# Fitting a minibinder to 6-carboxy-5,6,7,8-tetrahydropterin synthase

This site on 6-carboxy-5,6,7,8-tetrahydropterin synthase from Cytophagales mixes exposed leucines with histidines, charged side chains and accessible backbone. A binder has to cover the greasy parts without stripping water from polar groups and leaving them unpaired. The starting minibinder approached it with 77 residues, folded as two helices joined by an acidic loop.

Target sequence: MLSITKEFRFEAAHRISNHGGDCKNLHGHSYILYVTVSAEEPDEQDMLIDFKLLKSIVKEQVLNHFDHVLILKRNKPNEALQALTDQKICWFEHEPTVERMLLFIRDALIHALPTTVQLYKLKLYETASSFGEWENKP

Starting binder: HKKKLTKKDIAAIQNMIKSLKKFENFYKRKKEDEDDDDDDDDEGEEDEEDRAMMQAIAEDFNKHLESFDKIVEKLAQ

Predicted structure:
């Protein structure tokens, strides 16, 4: 199995509810996303996938949704904010934790990547030392 | 019962609008910079001042959250 990884960066802010379900503080992060794809063999051009094609797929499926946005769970307090601003909001039906963001990214990329590669791993850093990870393990 | 916004409630809403405008302006500035250079030549341009500014904007927003959330609850009754 052969794999390649590309790094992506985006800026976003999100709110996570506390244990009691109250909406809590907004936190801004400089996210770093690593996308790893795999295949058994390179293609006719000796690549798994062109990095420019990978970049365009991730930009369309992920970065356009998450970059320069507020990421908010859909609830009454957060929906009230929409009326007060022109700032783009990305709505989640669950708390927009690193874990939920990874699952969104996984689902988007699995369907968008060419069939010649598999999505193998995602790693999403919320800070320099804190990250979530998803792996495609049978 | 009619739901009346007090002078304090109006000020809290106005403060929230101002805080959200800071996010709009900050993210608009960042997005325009990235659009000028789509090939990632500026990947190493992490700005400690930008990170500190985003944190300050978030802290300002957070100062008004509790008051705003209470207003939303009051109006939803």

Nothing here was measured: a model predicted the structures, and each binding outcome is its assessment of the interface. Every step modified the working design, the best one up to that point. Target residues are labelled as such, and all others belong to the binder.

## Step 1: E24S, D47R

E24S with D47R left predicted binding about the same, so the starting design stayed. On the first helix, E24 had hydrogen-bonded to target T85 and the backbone of target D86. Serine bonded to target D86 instead and removed a clash of negative charges. On the second helix, R47 brought a positive charge near target R9, so gains and losses may have cancelled.

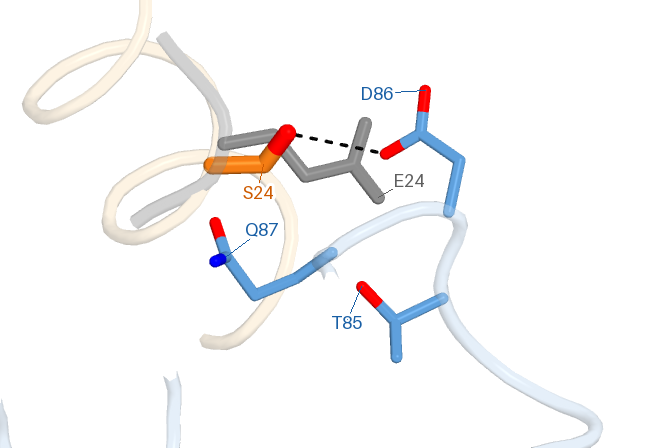
E24S beside target T85, D86 and Q87, with the old side chain gray, the new one orange and target residues blue. Here and below, any dashes link polar atoms that lie close in one sampled model; the discussion ignores those that don't recur across predictions.

## Step 2: D40E, G44L, D69F

D40E, G44L and D69F, all on the second helix, were expected to enhance affinity and were carried forward. Position 69 exchanged a salt bridge with target R15 for packing against target P77. E40 only grazed the target and L44 found no stable partner, making the aromatic ring against proline the likeliest contributor, though it was not tested alone.

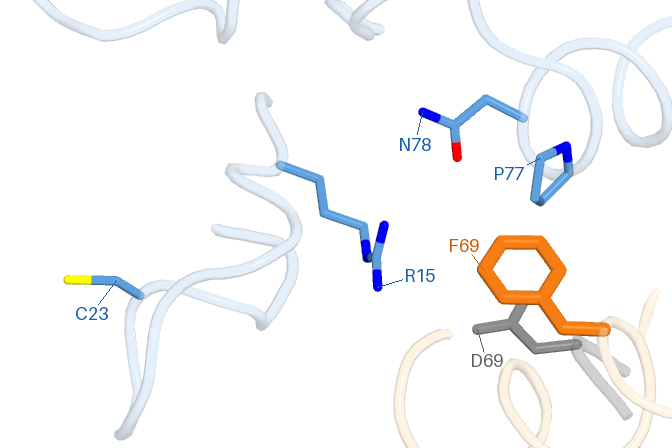
D69F with target R15, P77 and N78.

## Step 3: Y27R, F61M, V72N

With Y27R, F61M and V72N, the design was far less likely to bind, by the model, and was dropped. Y27 had lain against target E11, A12, H68 and V69 and bonded to the backbone of target A13. Arginine retained only target H68. M61 lost target L81, N72 put an amide against nonpolar target A80, and the binder shifted. Thinner packing probably explains the cost.

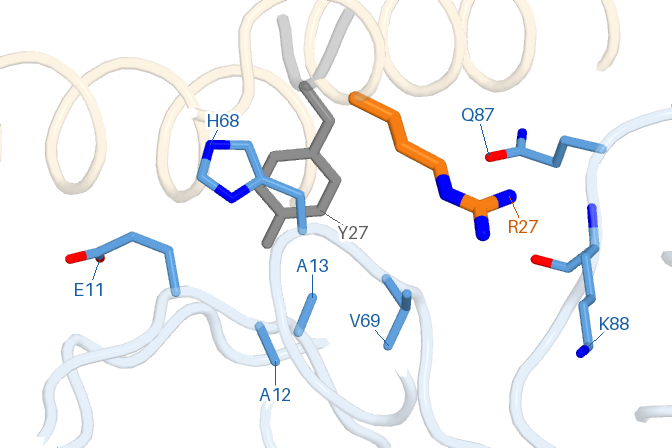
Y27R among target E11, A12, A13, H68 and V69.

## Step 4: D47R, R51Y, A58I

D47R, R51Y and A58I were expected to help, and this became the working design. Neither position 47 nor 51 had engaged the target consistently. In a shifted pose, R47 formed salt bridges with target E11 and D67, while Y51 rested on target E11, H29 and S30. I58 kept alanine's contact with target L26 and also reached target A13. The same arginine had found no acidic partner in step 1, suggesting that its value depended on its surroundings.

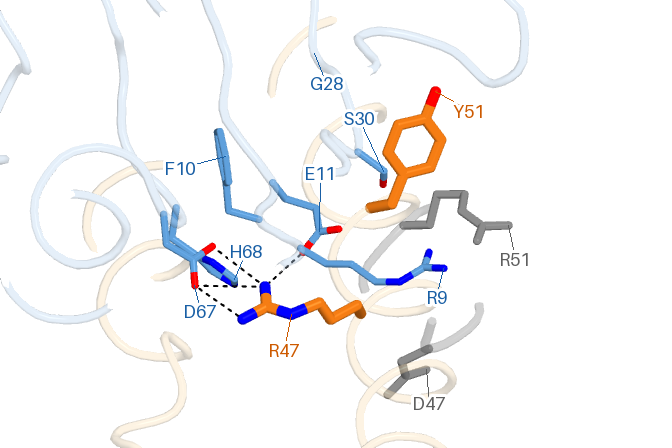
D47R and R51Y near target R9, E11, S30 and D67, with the old binder laid onto the new pose.

## Step 5: E24S, D36Q, F61Y

Combining E24S, D36Q and F61Y was expected to reduce affinity sharply, and none was kept. S24 again gave up target T85, and Q36 in the loop lost a salt bridge to target K52. Y61 held target L26 but not target L81; its hydroxyl may have been awkward between leucines.

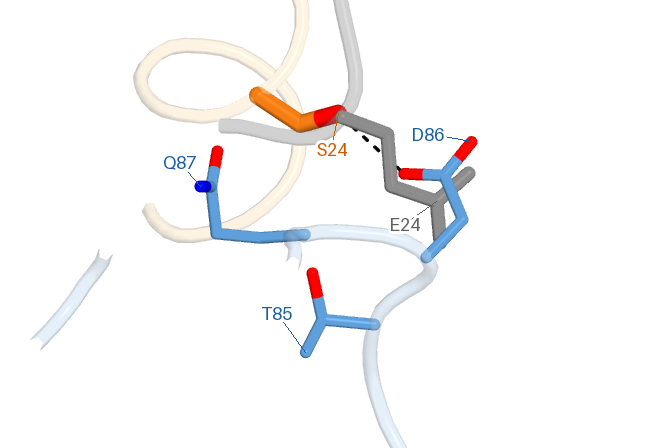
E24S with target T85, D86 and Q87.

## Step 6: E24S, Y27T, M54T

E24S, Y27T and M54T were expected to hurt badly and were discarded. M54 had stretched across target E11, A12, G28 and H29, whereas the short, branched threonine held none of them. T27 hydrogen-bonded to target Q87 and the backbone of target H68 but left target V69, and S24 lost glutamate's hydrogen bonds. The new polar contacts apparently could not make up the difference.

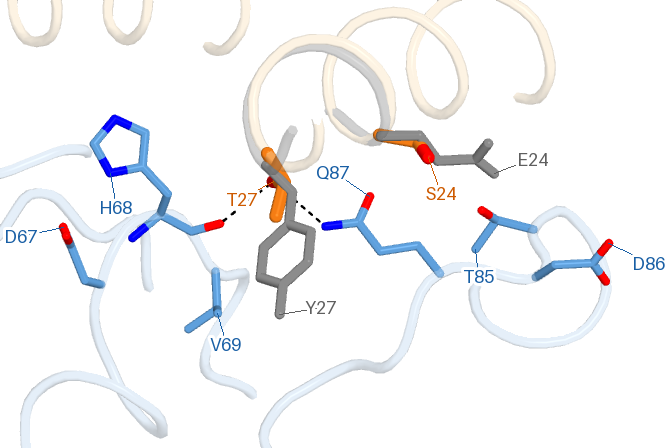
Y27T and E24S beside target H68, V69, T85 and Q87.

## Step 7: E24N, Y27F

The model made the E24N, Y27F variant much less likely to bind, so the working design stood. N24 lost the bonds to target T85 and D86 and merely brushed target Q87. F27 still covered target H68 and V69 but no longer reached target Q87. Both changes loosened contact with the same target loop, a plausible source of the penalty.

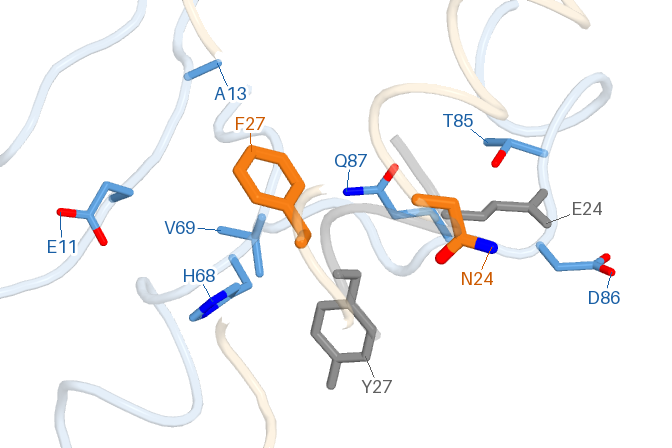
Y27F and E24N with target H68, V69, T85, D86 and Q87.

## Step 8: K30R, F61I

K30R and F61I were expected to enhance affinity and entered the working design. In the binder's loop, K30 had bonded to the backbone of target L63 and N64. Arginine bonded to target N64 and still lay along target D67 and H68, where its broad guanidinium may have fitted better. I61 kept target L26 but lost target L81, while F23 gained target V69 and Q87. These mixed exchanges do not clearly explain the gain.

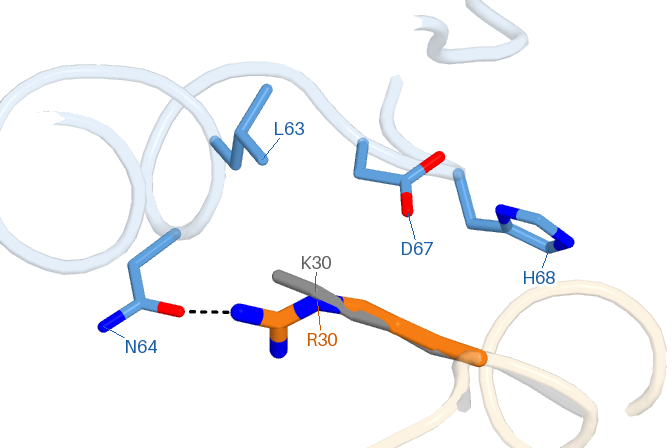
K30R beside target L63, N64, D67 and H68.

## Step 9: E24S, Y27F, E34V

E24S, Y27F and E34V were expected to hurt and were set aside. F27 added packing against target E11 and A12, but S24 lost the bond to target T85, and the loop's backbone at position 34 released target K55. The lost hydrogen bonds may have outweighed the extra ring contact.

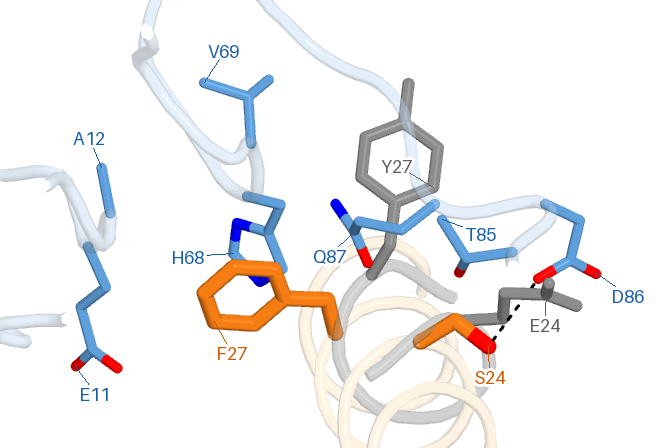
Y27F and E24S with target E11, A12, H68, T85 and D86.

## Step 10: M16L, E24S, K70D

M16L, E24S and K70D made binding less likely, by the model, and were not retained. On the first helix, M16 had spanned target L81 and L84, but the shorter leucine reached only the latter. S24 again lacked the bond to target T85. Position 70 had no lasting contact with either side chain, so any effect of its charge reversal went unexplained.

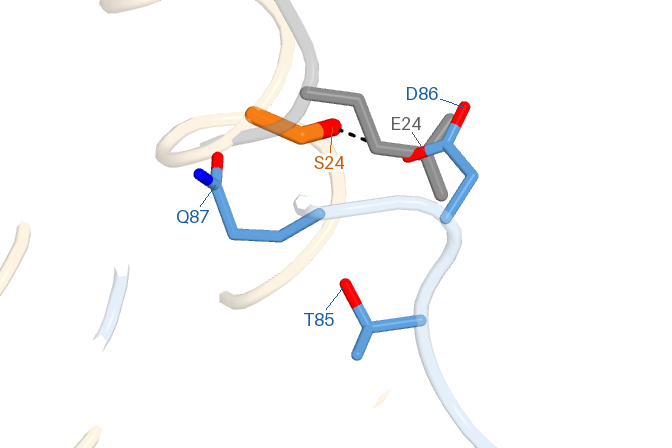
E24S near target T85, D86 and Q87.

## Step 11: E24S, D33E

The pair E24S and D33E was expected to reduce affinity, leaving the working design unchanged. E33 only skimmed target K59, while S24 replaced glutamate's network across target T85, D86 and Q87 with a bond to target D86. This suggests that glutamate's reach was worth the nearby like charge here, although serine had been tolerated alongside D47R in the starting design.

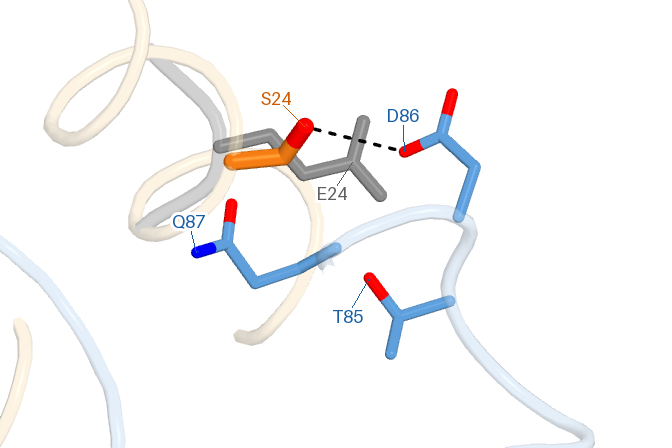
E24S against target T85, D86 and Q87.

## Step 12: F23L, Y27F, D36A

F23L, Y27F and D36A were expected to hurt and went no further. F23 had touched target A13, V69, L70 and Q87, but leucine kept only target L70. F27 gained some packing, and position 36 remained unengaged. Neighbouring E24 also lost its bonds to target T85 and D86, so the smaller side chain at 23 may have unsettled this stretch of helix.

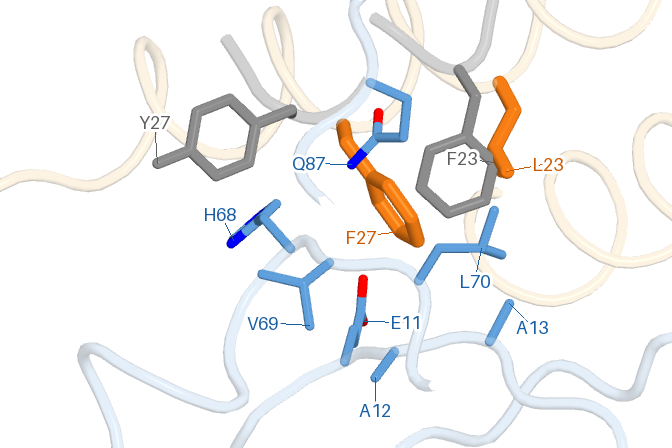
Y27F and F23L among target A13, H68, V69, L70 and Q87.

## Step 13: L20F, E32Y, E34N

With L20F, E32Y and E34N, the design was about as likely to bind, by the model, and was not adopted. F20 kept leucine's contacts with target L84 and T85 and added target L70 and L81. In the loop, Y32 traded a backbone bond to target K59 for packing, and N34 lost target K55. There seemed to be room for a ring at 20, with any benefit perhaps offset in the loop.

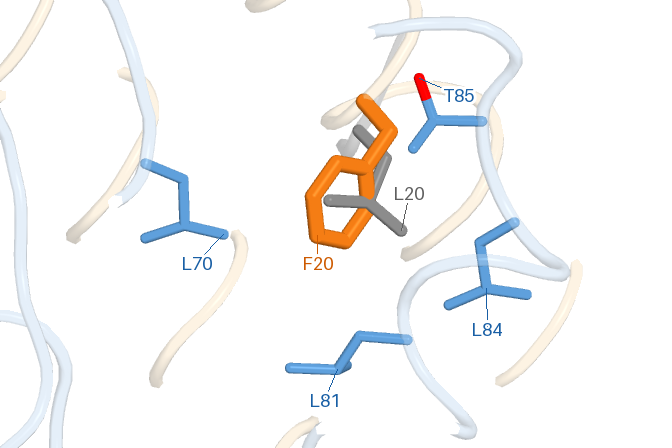
L20F with target L70, L81, L84 and T85.

## Step 14: L20A, R30T, I61M

L20A, R30T and I61M were expected to reduce affinity and were dropped. A20 lost target T85. T30 stayed against target H68 but gave up arginine's bond to target N64 and its contact with target D67. Since M61 still met target L26, the shortened side chains were the likelier causes.

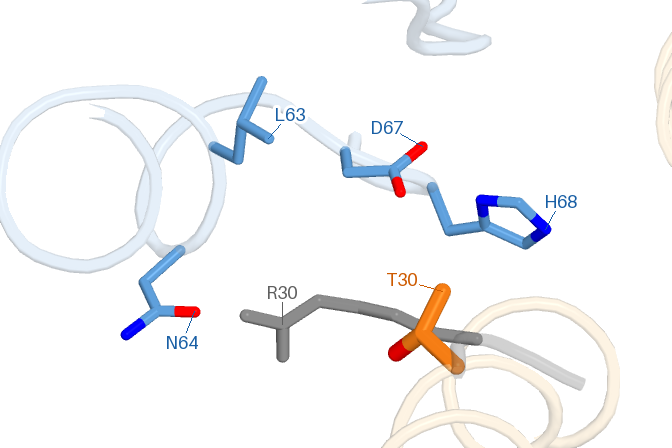
R30T beside target N64, D67 and H68.

## Step 15: I13V, R47K, F68W

I13V, R47K and F68W were expected to hurt severely, and the working design stood. Position 13 remained peripheral, and W68 met the same target A80, L81 and L84 as phenylalanine. K47, however, lost arginine's salt bridges to target E11 and D67 and its bond to the backbone of target R9. Guanidinium can bridge several acceptors in a way that lysine probably could not, though tryptophan's bulk may also have mattered.

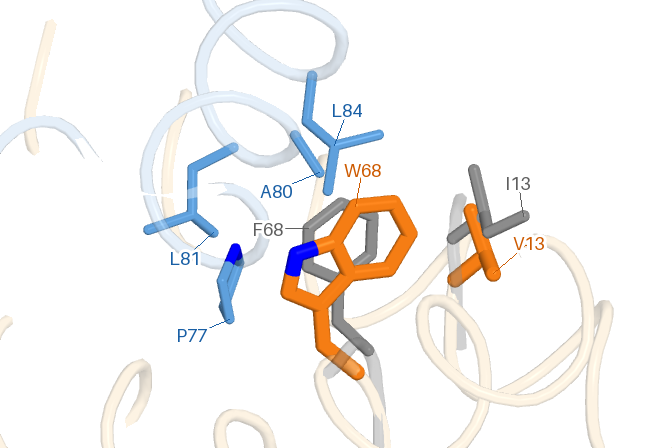
F68W and I13V near target P77, A80, L81 and L84.

## Step 16: I17S, L20M, F23L

By the model, I17S, L20M and F23L made the design less likely to bind, and they were discarded. M20 preserved leucine's contacts, but S17 nearly let go of target L84, and L23 retained only a glancing touch on target Q87. As in step 12, leucine seemed too small to replace the ring.

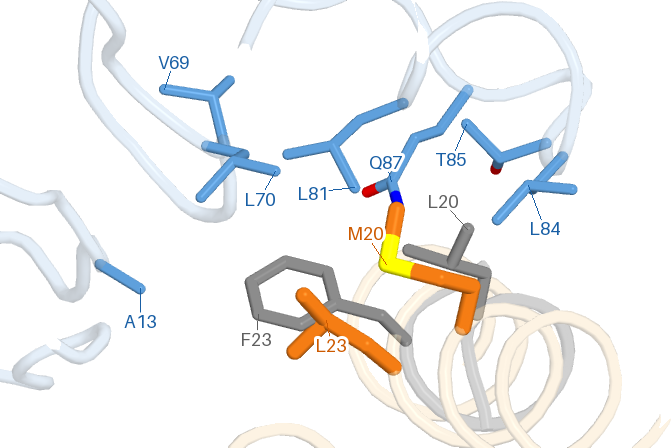
L20M and F23L with target A13, V69, L70, L84 and Q87.

## Step 17: N62L, E66R, F68Y

N62L, E66R and F68Y left the design far less likely to bind, by the model, and were rejected. The binder could not be placed reliably, so only the old contacts offer clues. N62 had bonded to the backbone of target L26, which a leucine side chain cannot do. F68 had faced a nonpolar patch, where a hydroxyl might be unwelcome. E66 had no regular partner.

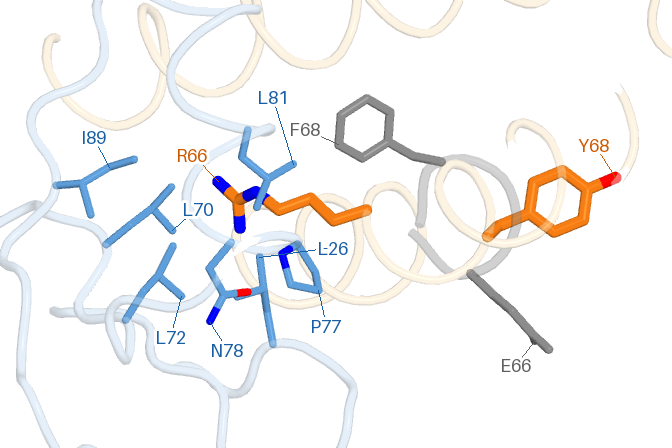
F68Y and E66R laid onto the earlier design's pose, near target L26, P77, N78 and L81.

## Step 18: L44G, L65A, F68G

L44G, L65A and F68G were expected to reduce affinity greatly and were not kept. Each position lost its hold: 44 on target R9, 65 on target L81, and 68 on target A80, L81 and L84. Less buried nonpolar surface is the likely reason, and the glycines may also have weakened the second helix.

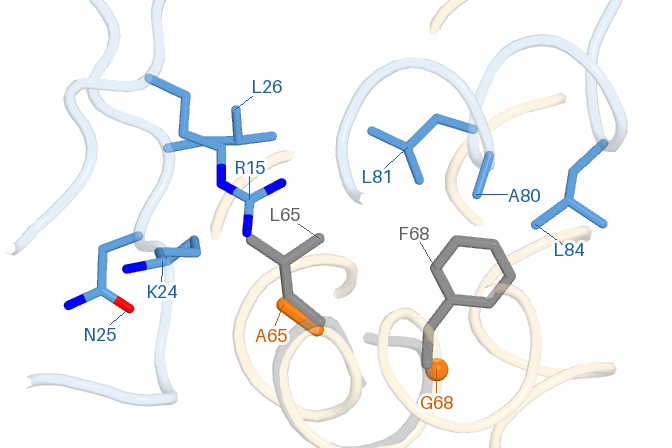
F68G and L65A with target L26, A80, L81 and L84.

## Step 19: E24I, E34Q, I61V

E24I, E34Q and I61V were expected to hurt substantially and were set aside. I24 touched target T85 and Q87 but made none of glutamate's hydrogen bonds. Q34 lost the backbone bond to target K55, while V61 still met target L26. A hydrocarbon covering a polar loop without pairing with it probably contributed.

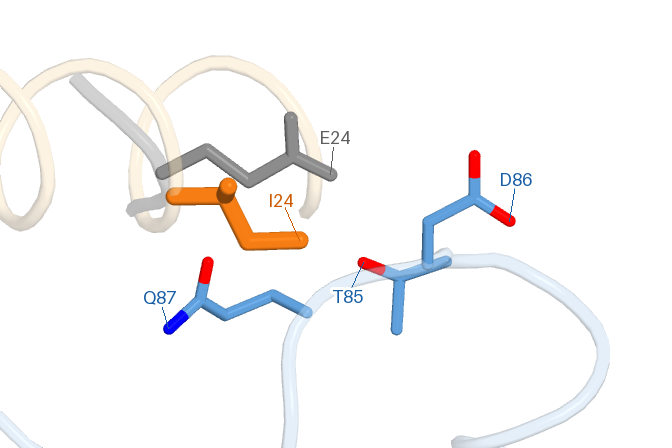
E24I beside target T85, D86 and Q87.

## The resulting design

The best design came from step 8 and carried K30R, D40E, G44L, D47R, R51Y, A58I, F61I and D69F. By the model, it was far more likely to bind than the start, and its interface was predicted with confidence.

Final binder: HKKKLTKKDIAAIQNMIKSLKKFENFYKRRKEDEDDDDDEDDELEEREEDYAMMQAIIEDINKHLESFFKIVEKLAQ

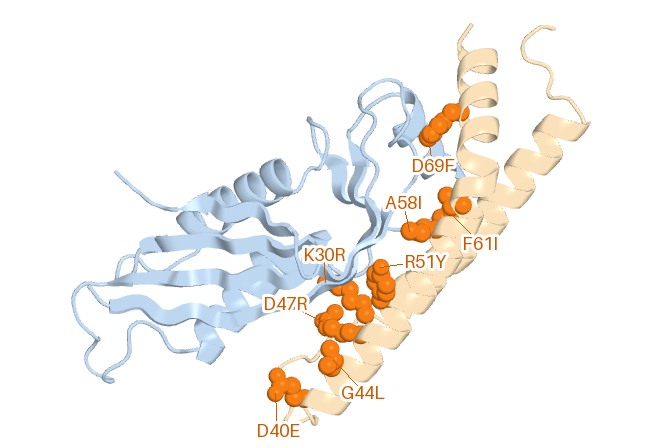
The final complex, with the target pale blue, the binder pale orange and side chains that differ from the start as orange spheres.

## What this target wants

Because changes came in groups, preferences at single positions are inferences. The predictions favor substantial nonpolar side chains over the target helix bearing P77, A80, L81 and L84, supplied by the binder's M16, I17, L20, L65, F68 and F69. They also favor aromatic F23 and Y27 near target V69, Y51 against target H29 and S30, a long M54 across target A12 and G28, and isoleucines at 58 and 61 on target L26.

At polar positions, they favor reach and multiple hydrogen bonds: R47 for target E11 and D67, R30 for target N64, and E24 for the target loop from T85 to Q87. N62 supplies an amide for the backbone of target L26.

The predictions argue against shrinking 23, 54, 65 or 68, replacing Y27, adding hydroxyls at 61 or 68, or putting hydrocarbons at 24 or 62. Even conservative swaps deserve caution, since lysine at 47 kept arginine's charge but none of its modelled contacts.